# Designing a nanobody against a cupin domain

An exposed β-sheet poses an awkward chemical problem. Burying its nonpolar side chains pays only if the partner fits them closely, while any polar group buried alongside them must find a replacement for the water it loses. The site considered here, on a cupin type-2 domain-containing protein from Pseudomonadota, consisted of largely aliphatic and aromatic strand residues bordered by loops.

Target sequence: MLVGYIHKPKGTGARMHTHPNEQFNFVLKGTLHGSVDGHDFVAPQGTLIYIPADTPHTISATQEEDVIFLAIKDLSHGIIGTAVDGTMDGALYDPGFEPGATKA

Starting nanobody (VHH): QVQLQESGGGLVQAGGSLRLSCAASGNLSNILFMGWYRQAPGKEREFVAGIILGVIILYADSVKGRFTISRDNAKNTVYLQMNSLKPEDTAVYYCAVQDPTRAGSGKLSEYWGQGTQVTVSS

In silico complex, binder last:
Amino acid sequence: MLVGYIHKPKGTGARMHTHPNEQFNFVLKGTLHGSVDGHDFVAPQGTLIYIPADTPHTISATQEEDVIFLAIKDLSHGIIGTAVDGTMDGALYDPGFEPGATKA
Amino acid sequence: QVQLQESGGGLVQAGGSLRLSCAASGNLSNILFMGWYRQAPGKEREFVAGIILGVIILYADSVKGRFTISRDNAKNTVYLQMNSLKPEDTAVYYCAVQDPTRAGSGKLSEYWGQGTQVTVSS
């Protein structure tokens, strides 16, 4: 099990992507926006978001404030994701799980 | 279905302590999260403390070092030990459980207790 402390600056998002690991995001500060399996969400502090295995998803912070969240991901399938838009076939790390993305 | 029963609220002087309990019953096989939230009059409900996947313990910054969350697996009960209480801790405290049995769209099944009043006098 991998746990990441993610600081997402205001106005940033990530590409829609999938990965084989199920993942949980718990919002610590601010409000996390995103989509899981085509369903949009708005997640304020104290919200737990579940991303099932192999499910298209994206997350973002608004232009108004940063968001901080805890990302919890199982490692039985590694940490490599696949971009939904067909870019890059190599390693695509989720925010906070990149090599060298430690200690926030 | 999951049912939650809270207890342990009350009136206490500043600097005092209370211990809240939340007993869960029903279909508990897939509980992902158990935790505490609070809501003061005129304010939004805010996260206090929680246990994710039975092992990851989280606290809001405002209570860190003063509150301790724990659980008794045999009783399916989560406790919130609240020490060094301040008037700002006055709120209705809610126990919550989140369960992924209907997860598939980013939303978990949520179950909430009725709430227990904590009043800290100055």
């Amino acid at each position: 099990m991998l746990v990441g402390y993610i600081h997402k600056p205001k106005g940033t998002g990530a590409r829609m992507h999938t990965h084989p690991n199920e993942q949980f995001n718990f919002v610590l500060k601010g409000t996390l926006h995103g989509s899981v399996d085509g369903h949009d969400f708005v997640a304020p502090q104290g919200t737990l978001i579940y991303i099932p295995a192999d499910t298209p998803h994206t997350i973002s912070a608004t232009q108004e404030e940063d968001v901080i969240f805890l990302a919890i991901k199982d490692l039985s399938h590694g940490i490599i994701g696949t971009a939904v838009d067909g870019t890059m076939d190599g390693a695509l790390y989720d925010p906070g799980f990149e090599p060298g993305a430690t200690k926030a | 279905q999951v049912q939650l029963q809270e207890s342990g609220g009350g009136l206490v002087q500043a600097g005092g302590s209370l211990r809240l309990s939340c007993a869960a019953s029903g279909n508990l096989s897939n509980i992902l999260f158990m935790g505490w939230y609070r809501q003061a009059p005129g304010k939004e409900r805010e996260f206090v403390a929680g246990i994710i996947l039975g092992v990851i313990i989280l606290y809001a910054d405002s209570v860190k070092g003063r509150f301790t969350i724990s659980r008794d697996n045999a009783k399916n009960t989560v406790y919130l030990q609240m020490n060094s209480l301040k008037p700002e801790d006055t709120a209705v405290y809610y126990c919550a459980v989140q369960d992924p049995t209907r997860a598939g769209s980013g939303k978990l099944s949520e179950y909430w207790g009725q709430g227990t009043q904590v009043t800290v006098s100055s």

All structures and binding outcomes were computational predictions, and none was measured experimentally. Residues are numbered sequentially along each chain, not by an antibody scheme. Every change was made in the nanobody, and each mutant was compared with the parent sequence, meaning the best design up to that point.

## 1. A103W and S105L

Both changes enlarged small CDR3 residues, whose original contacts were unknown because the starting design had no reliable pose. Affinity was expected to stay about the same, and the parent was kept. W103 lay against target V36 and Y50, while L105 only grazed H39 and D40. Added nonpolar bulk here was apparently not enough.

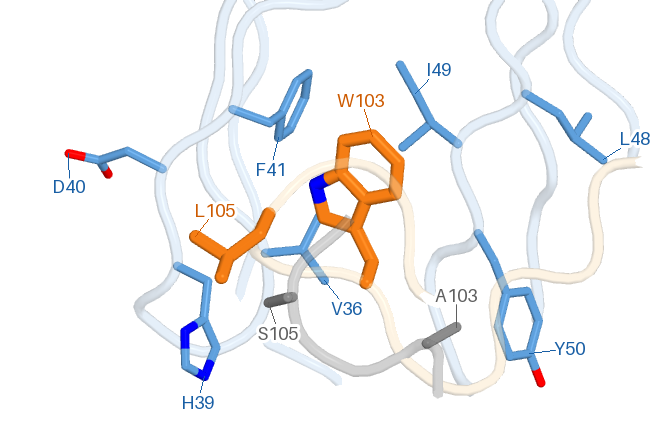
A103W and S105L near target V36, H39 and Y50, with the old binder laid onto the new pose; old side chains are gray, new ones orange and target residues blue. Only one of the repeated predictions is pictured each time, with dashes for its possible hydrogen bonds; the description keeps to bonds found in a majority of the models.

## 2. L58V and G104L

Again from the unplaced starting design, a CDR2 leucine was shortened and a CDR3 glycine gained a side chain. This mutant was expected to enhance affinity and became the parent sequence. V58 packed against target F26 and L28, whereas L104 brushed V36 and H39. Compact valine may have suited the sheet, although glycine's removal could also have restrained CDR3.

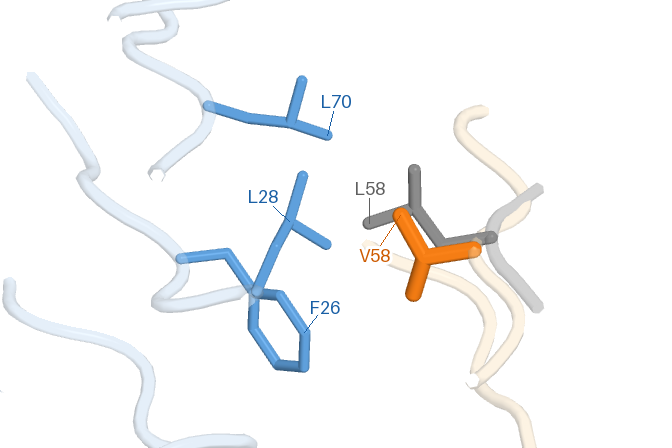
L58V beside target F26, L28 and L70.

## 3. I56Q and S105N

I56 in CDR2 had rested on target M1 and I72, and S105 had lightly touched V36, H39 and F41. Introducing the two amides was expected to reduce affinity, and no reliable pose remained. Glutamine was probably a poor substitute against nonpolar partners, though its effect was not isolated.

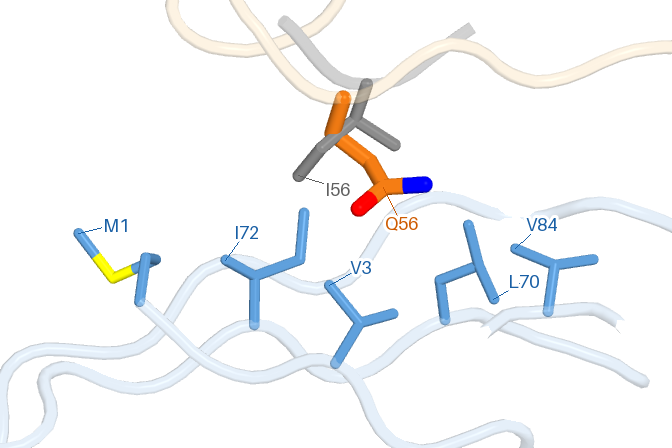
I56Q near target M1, V3 and I72.

## 4. I52F, S105K and L108F

I52 in CDR2 had packed on target F26 and I72, L108 in CDR3 had met L48, and S105 had made only glancing contacts. A large reduction in affinity was expected, and the model could not place this mutant confidently. The phenylalanines preserved hydrophobicity, so their shape or the new lysine's charge may have been responsible.

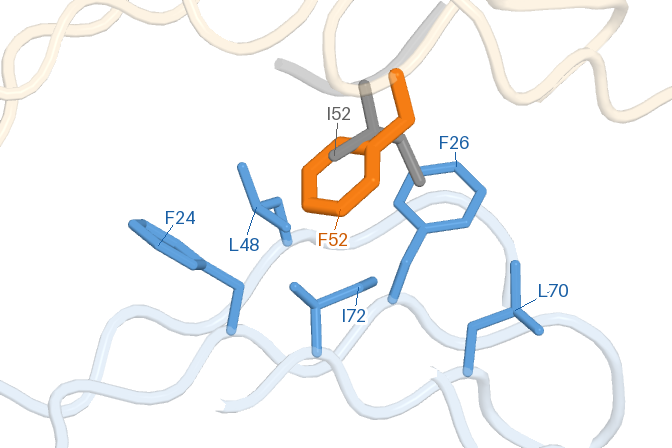
I52F near target F24, F26 and I72.

## 5. I52N, V55T and L108D

Polar residues replaced the same two packing side chains, together with V55 in CDR2, which had skimmed target M1. The changes were expected to reduce affinity sharply, and left the pose uncertain. Burying an amide against target F26 or a carboxylate against L48 would likely cost hydration with little in return.

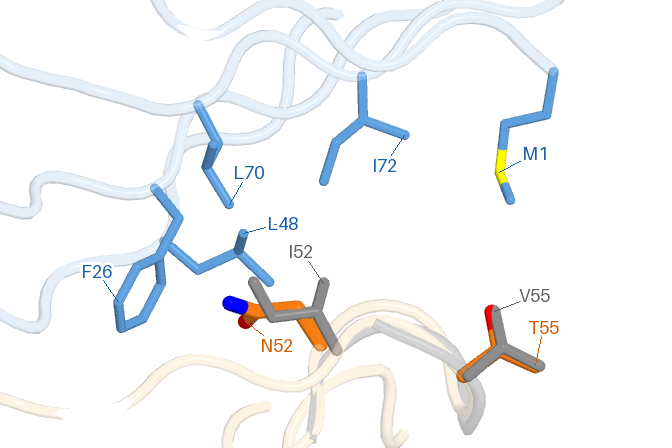
I52N and V55T near target M1, F26 and I72, laid onto the parent's pose.

## 6. V55T and I56T

Threonine replaced both CDR2 neighbors of target M1, including I56, which had also reached I72. Here too, affinity was expected to fall greatly, with no dependable pose. Threonine retains β-branching, so the result suggested that this segment needed nonpolar surface as well.

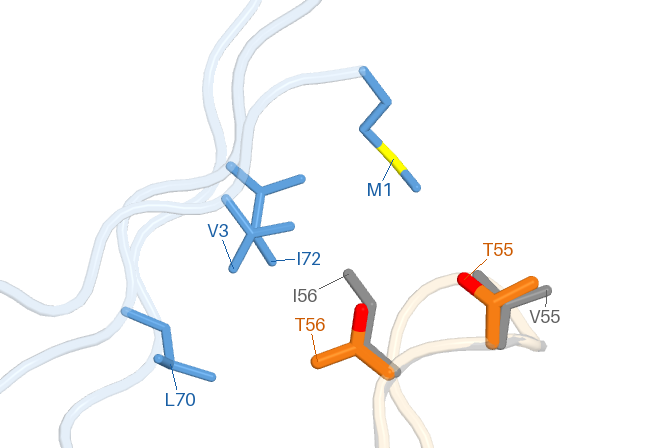
I56T and V55T near target M1, V3 and I72, laid onto the parent's pose.

## 7. L32V and F33Y

In CDR1, L32 had packed against target F24 and F33 against F26. These conservative changes were expected to enhance affinity greatly, and both were carried forward. V32 kept its partner, Y33 contacted target L48 as well as F26, and nanobody L108 gained contact with I49. Nanobody Q98 lost its hydrogen bonds to the backbone of target G46 and L48. Improved packing plausibly outweighed that loss, although neither change could be credited alone.

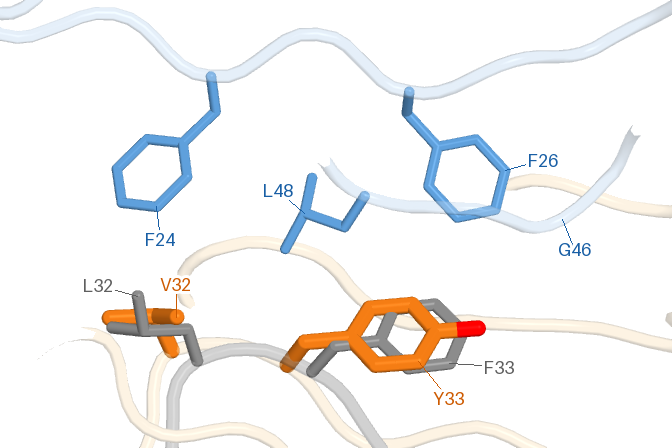
F33Y and L32V beside target F24, F26 and L48.

## 8. D99K and S109Y

Neither CDR3 residue had touched the target consistently. The charge reversal and added ring were expected to leave affinity essentially unchanged, so the parent stood. The new side chains also found no steady partner. The pose shifted, removing nanobody contacts from S105 to target H39, G106 to Y50 and L108 to I49, which suggested that these were not all indispensable.

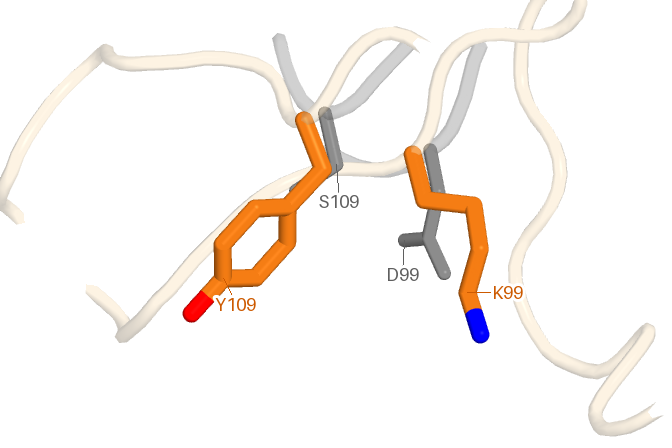
D99K and S109Y, with no target residue close enough to be drawn.

## 9. I52G, I56Q and S105W

The isoleucines had together covered target M1, F26 and I72, and S105 now rested on H39. This combination was expected to reduce affinity severely. No convincing pose emerged, perhaps because glycine and glutamine dismantled the nonpolar face of CDR2 and a tryptophan in another loop could not compensate.

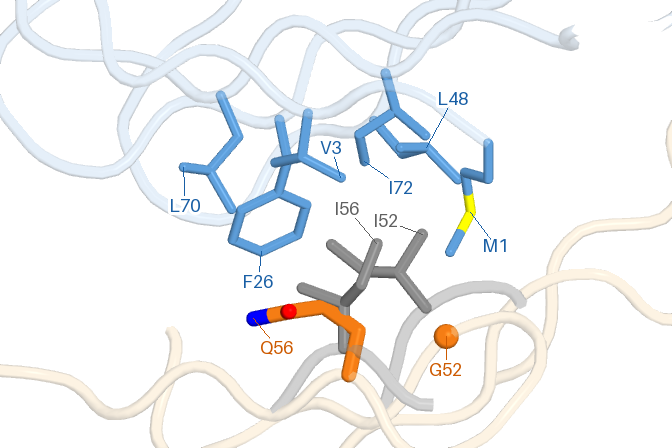
I56Q and I52G near target M1, F26 and I72, laid onto the parent's pose.

## 10. Q98E, S105A and L108N

Within CDR3, Q98 had grazed target L48, S105 had contacted H39, and L108 had spanned L48, I49 and Y50. Expected affinity dropped steeply, and the mutant lacked a reliable pose. Losing the leucine's packing was a likely cause, as was placing a negative charge near target L48.

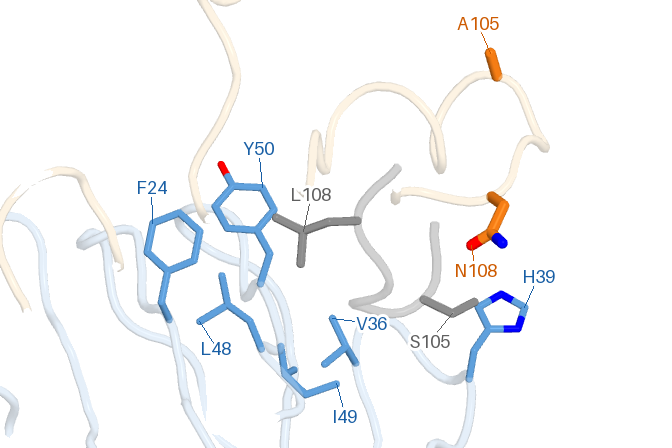
L108N and S105A near target H39, L48, I49 and Y50, laid onto the parent's pose.

## 11. Y33V, L53T and L108V

Smaller residues replaced Y33 (on target F26 and L48), L53 in CDR2 (on F24) and L108 (on L48 through Y50). The mutant was expected to reduce affinity. In a shifted pose, V33 kept its partners, T53 met target M1 instead, V108 retained only L48, and nanobody I52 left I72. Nanobody V32 reached target L48 and the Q98 hydrogen bonds returned, but these gains apparently did not repay the lost packing.

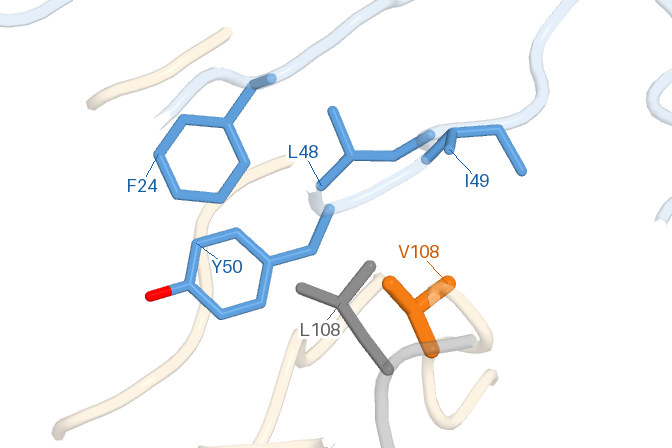
L108V beside target L48, I49 and Y50.

## 12. G106R and L108V

G106 had formed a backbone-to-backbone hydrogen bond with target Y50, a residue that L108 also covered. Lower affinity was expected for this pair. R106 preserved the bond and packed on target V36, but V108 only brushed L48 and Y50, and nanobody S105 left H39. Valine was probably too short to do the leucine's job.

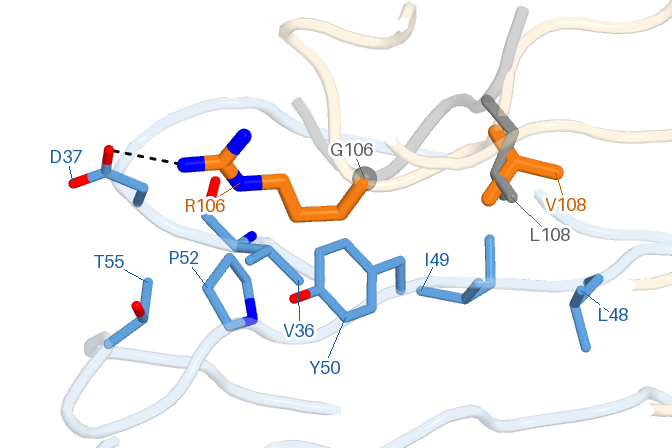
G106R and L108V near target V36, L48 and Y50.

## 13. I52D, L53S and P100F

I52 had contacted target F26 and I72, L53 had met F24, and P100 in CDR3 had lain against Y50. The changes were expected to reduce affinity drastically, and the pose became uncertain. Aspartate and serine plausibly made poor partners for the target's phenylalanine rings.

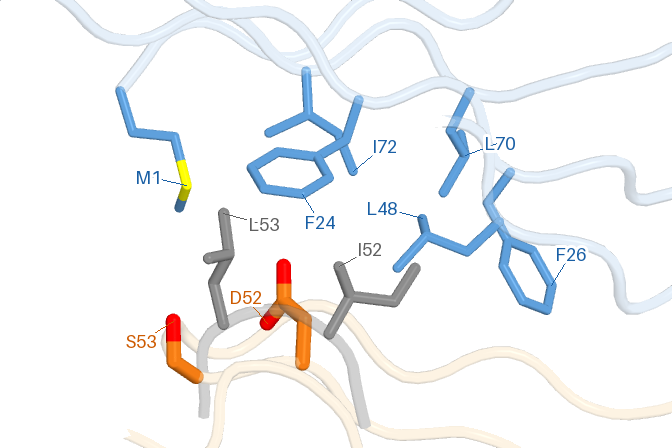
I52D and L53S near target F24, F26 and I72, laid onto the parent's pose.

## 14. V32M and S105L

Longer nonpolar side chains replaced V32, on target F24, and S105, on H39. A reduction in affinity was expected. M32 still packed on F24, while L105 merely skimmed H39 and D40. As the pose shifted, nanobody I52 gained target L48 and Q98 regained its hydrogen bonds, but G106 lost its bond to Y50 and L108 left L48 and I49. The extra bulk may have pushed CDR3 out of place.

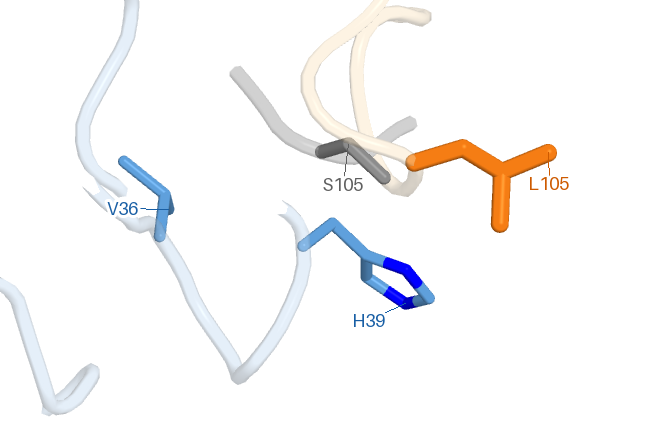
S105L beside target V36 and H39.

## 15. P100L, A103R and G106S

All these CDR3 residues had engaged target Y50, with P100 and A103 packing against it and G106 bonding through the backbone. The mutant was expected to enhance affinity and became the new parent sequence. L100 stayed on Y50, while R103 formed a salt bridge with target E22 and hydrogen-bonded to Y50 through its own backbone. S106 traded the glycine's bond for contact with target V36 and P52, and nanobody S105 and L108 lost H39 and I49, respectively. Charge pairing offered a plausible explanation, but the arginine was never tested alone.

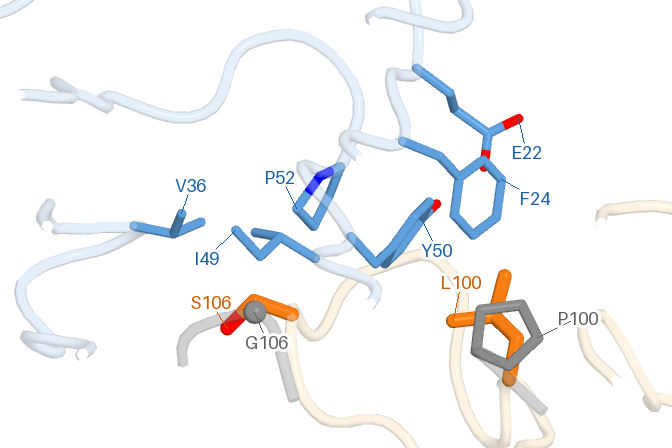
G106S and P100L near target V36, Y50 and P52.

## 16. L100F and L108G

L100 had packed on target Y50, and L108 on both L48 and Y50. Replacing them was expected to reduce affinity, so the parent was retained. F100 reached target F24 as well as Y50, but G108 made no steady contact. The larger ring apparently could not offset removal of the leucine at 108.

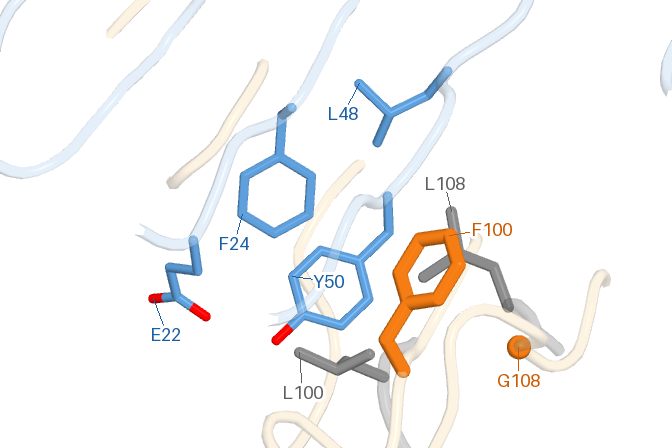
L100F and L108G near target F24, L48 and Y50.

## The resulting design

Mutant 15 was the best overall, carrying L32V, F33Y, L58V, P100L, A103R, G104L and G106S. It had a confidently predicted interface and was expected to enhance affinity greatly over the starting design.

Final sequence: QVQLQESGGGLVQAGGSLRLSCAASGNLSNIVYMGWYRQAPGKEREFVAGIILGVIIVYADSVKGRFTISRDNAKNTVYLQMNSLKPEDTAVYYCAVQDLTRRLSSKLSEYWGQGTQVTVSS

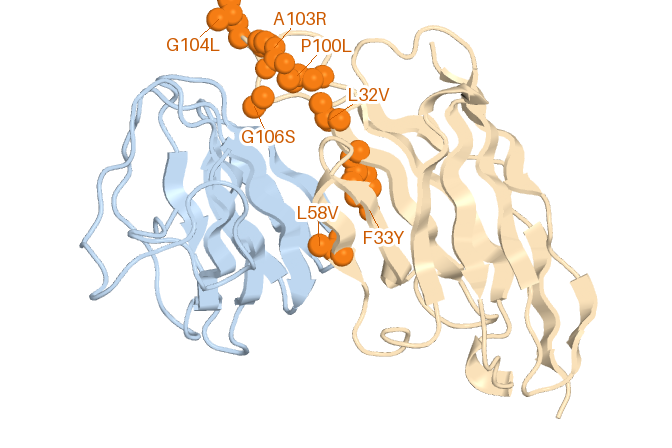
The final complex, with the target pale blue, the nanobody pale orange and side chains that differ from the start as orange spheres.

## What the predictions favored

The predictions favored closely fitted, mostly aliphatic coverage of the target's strands. In CDR2, I52 covered target F26 and I72, L53 met M1 and F24, I56 met V3 and I72, and V58 lay on F26 and L28. CDR1 supplied compact V32 against target F24 and aromatic Y33 against F26 and L48. Framework F47 packed on target F26, Q45 and G46, and framework Y37 hydrogen-bonded to the G46 backbone, though neither was varied.

In CDR3, the favored arrangement put leucines at 100 and 108 against target Y50, with L108 also covering L48. A small serine at 106 met target V36 and P52, and a positive arginine at 103 paired with E22.

The changes to avoid were polar or smaller residues at nanobody positions 52, 53, 56 and 108, and possibly phenylalanine at 52 or 108. Enlarging position 105 or altering 99 and 109 brought no predicted benefit. Because changes always came in combination, these preferences remained inferences, best supported by the repeated predicted losses whenever I52, I56 or L108 was replaced.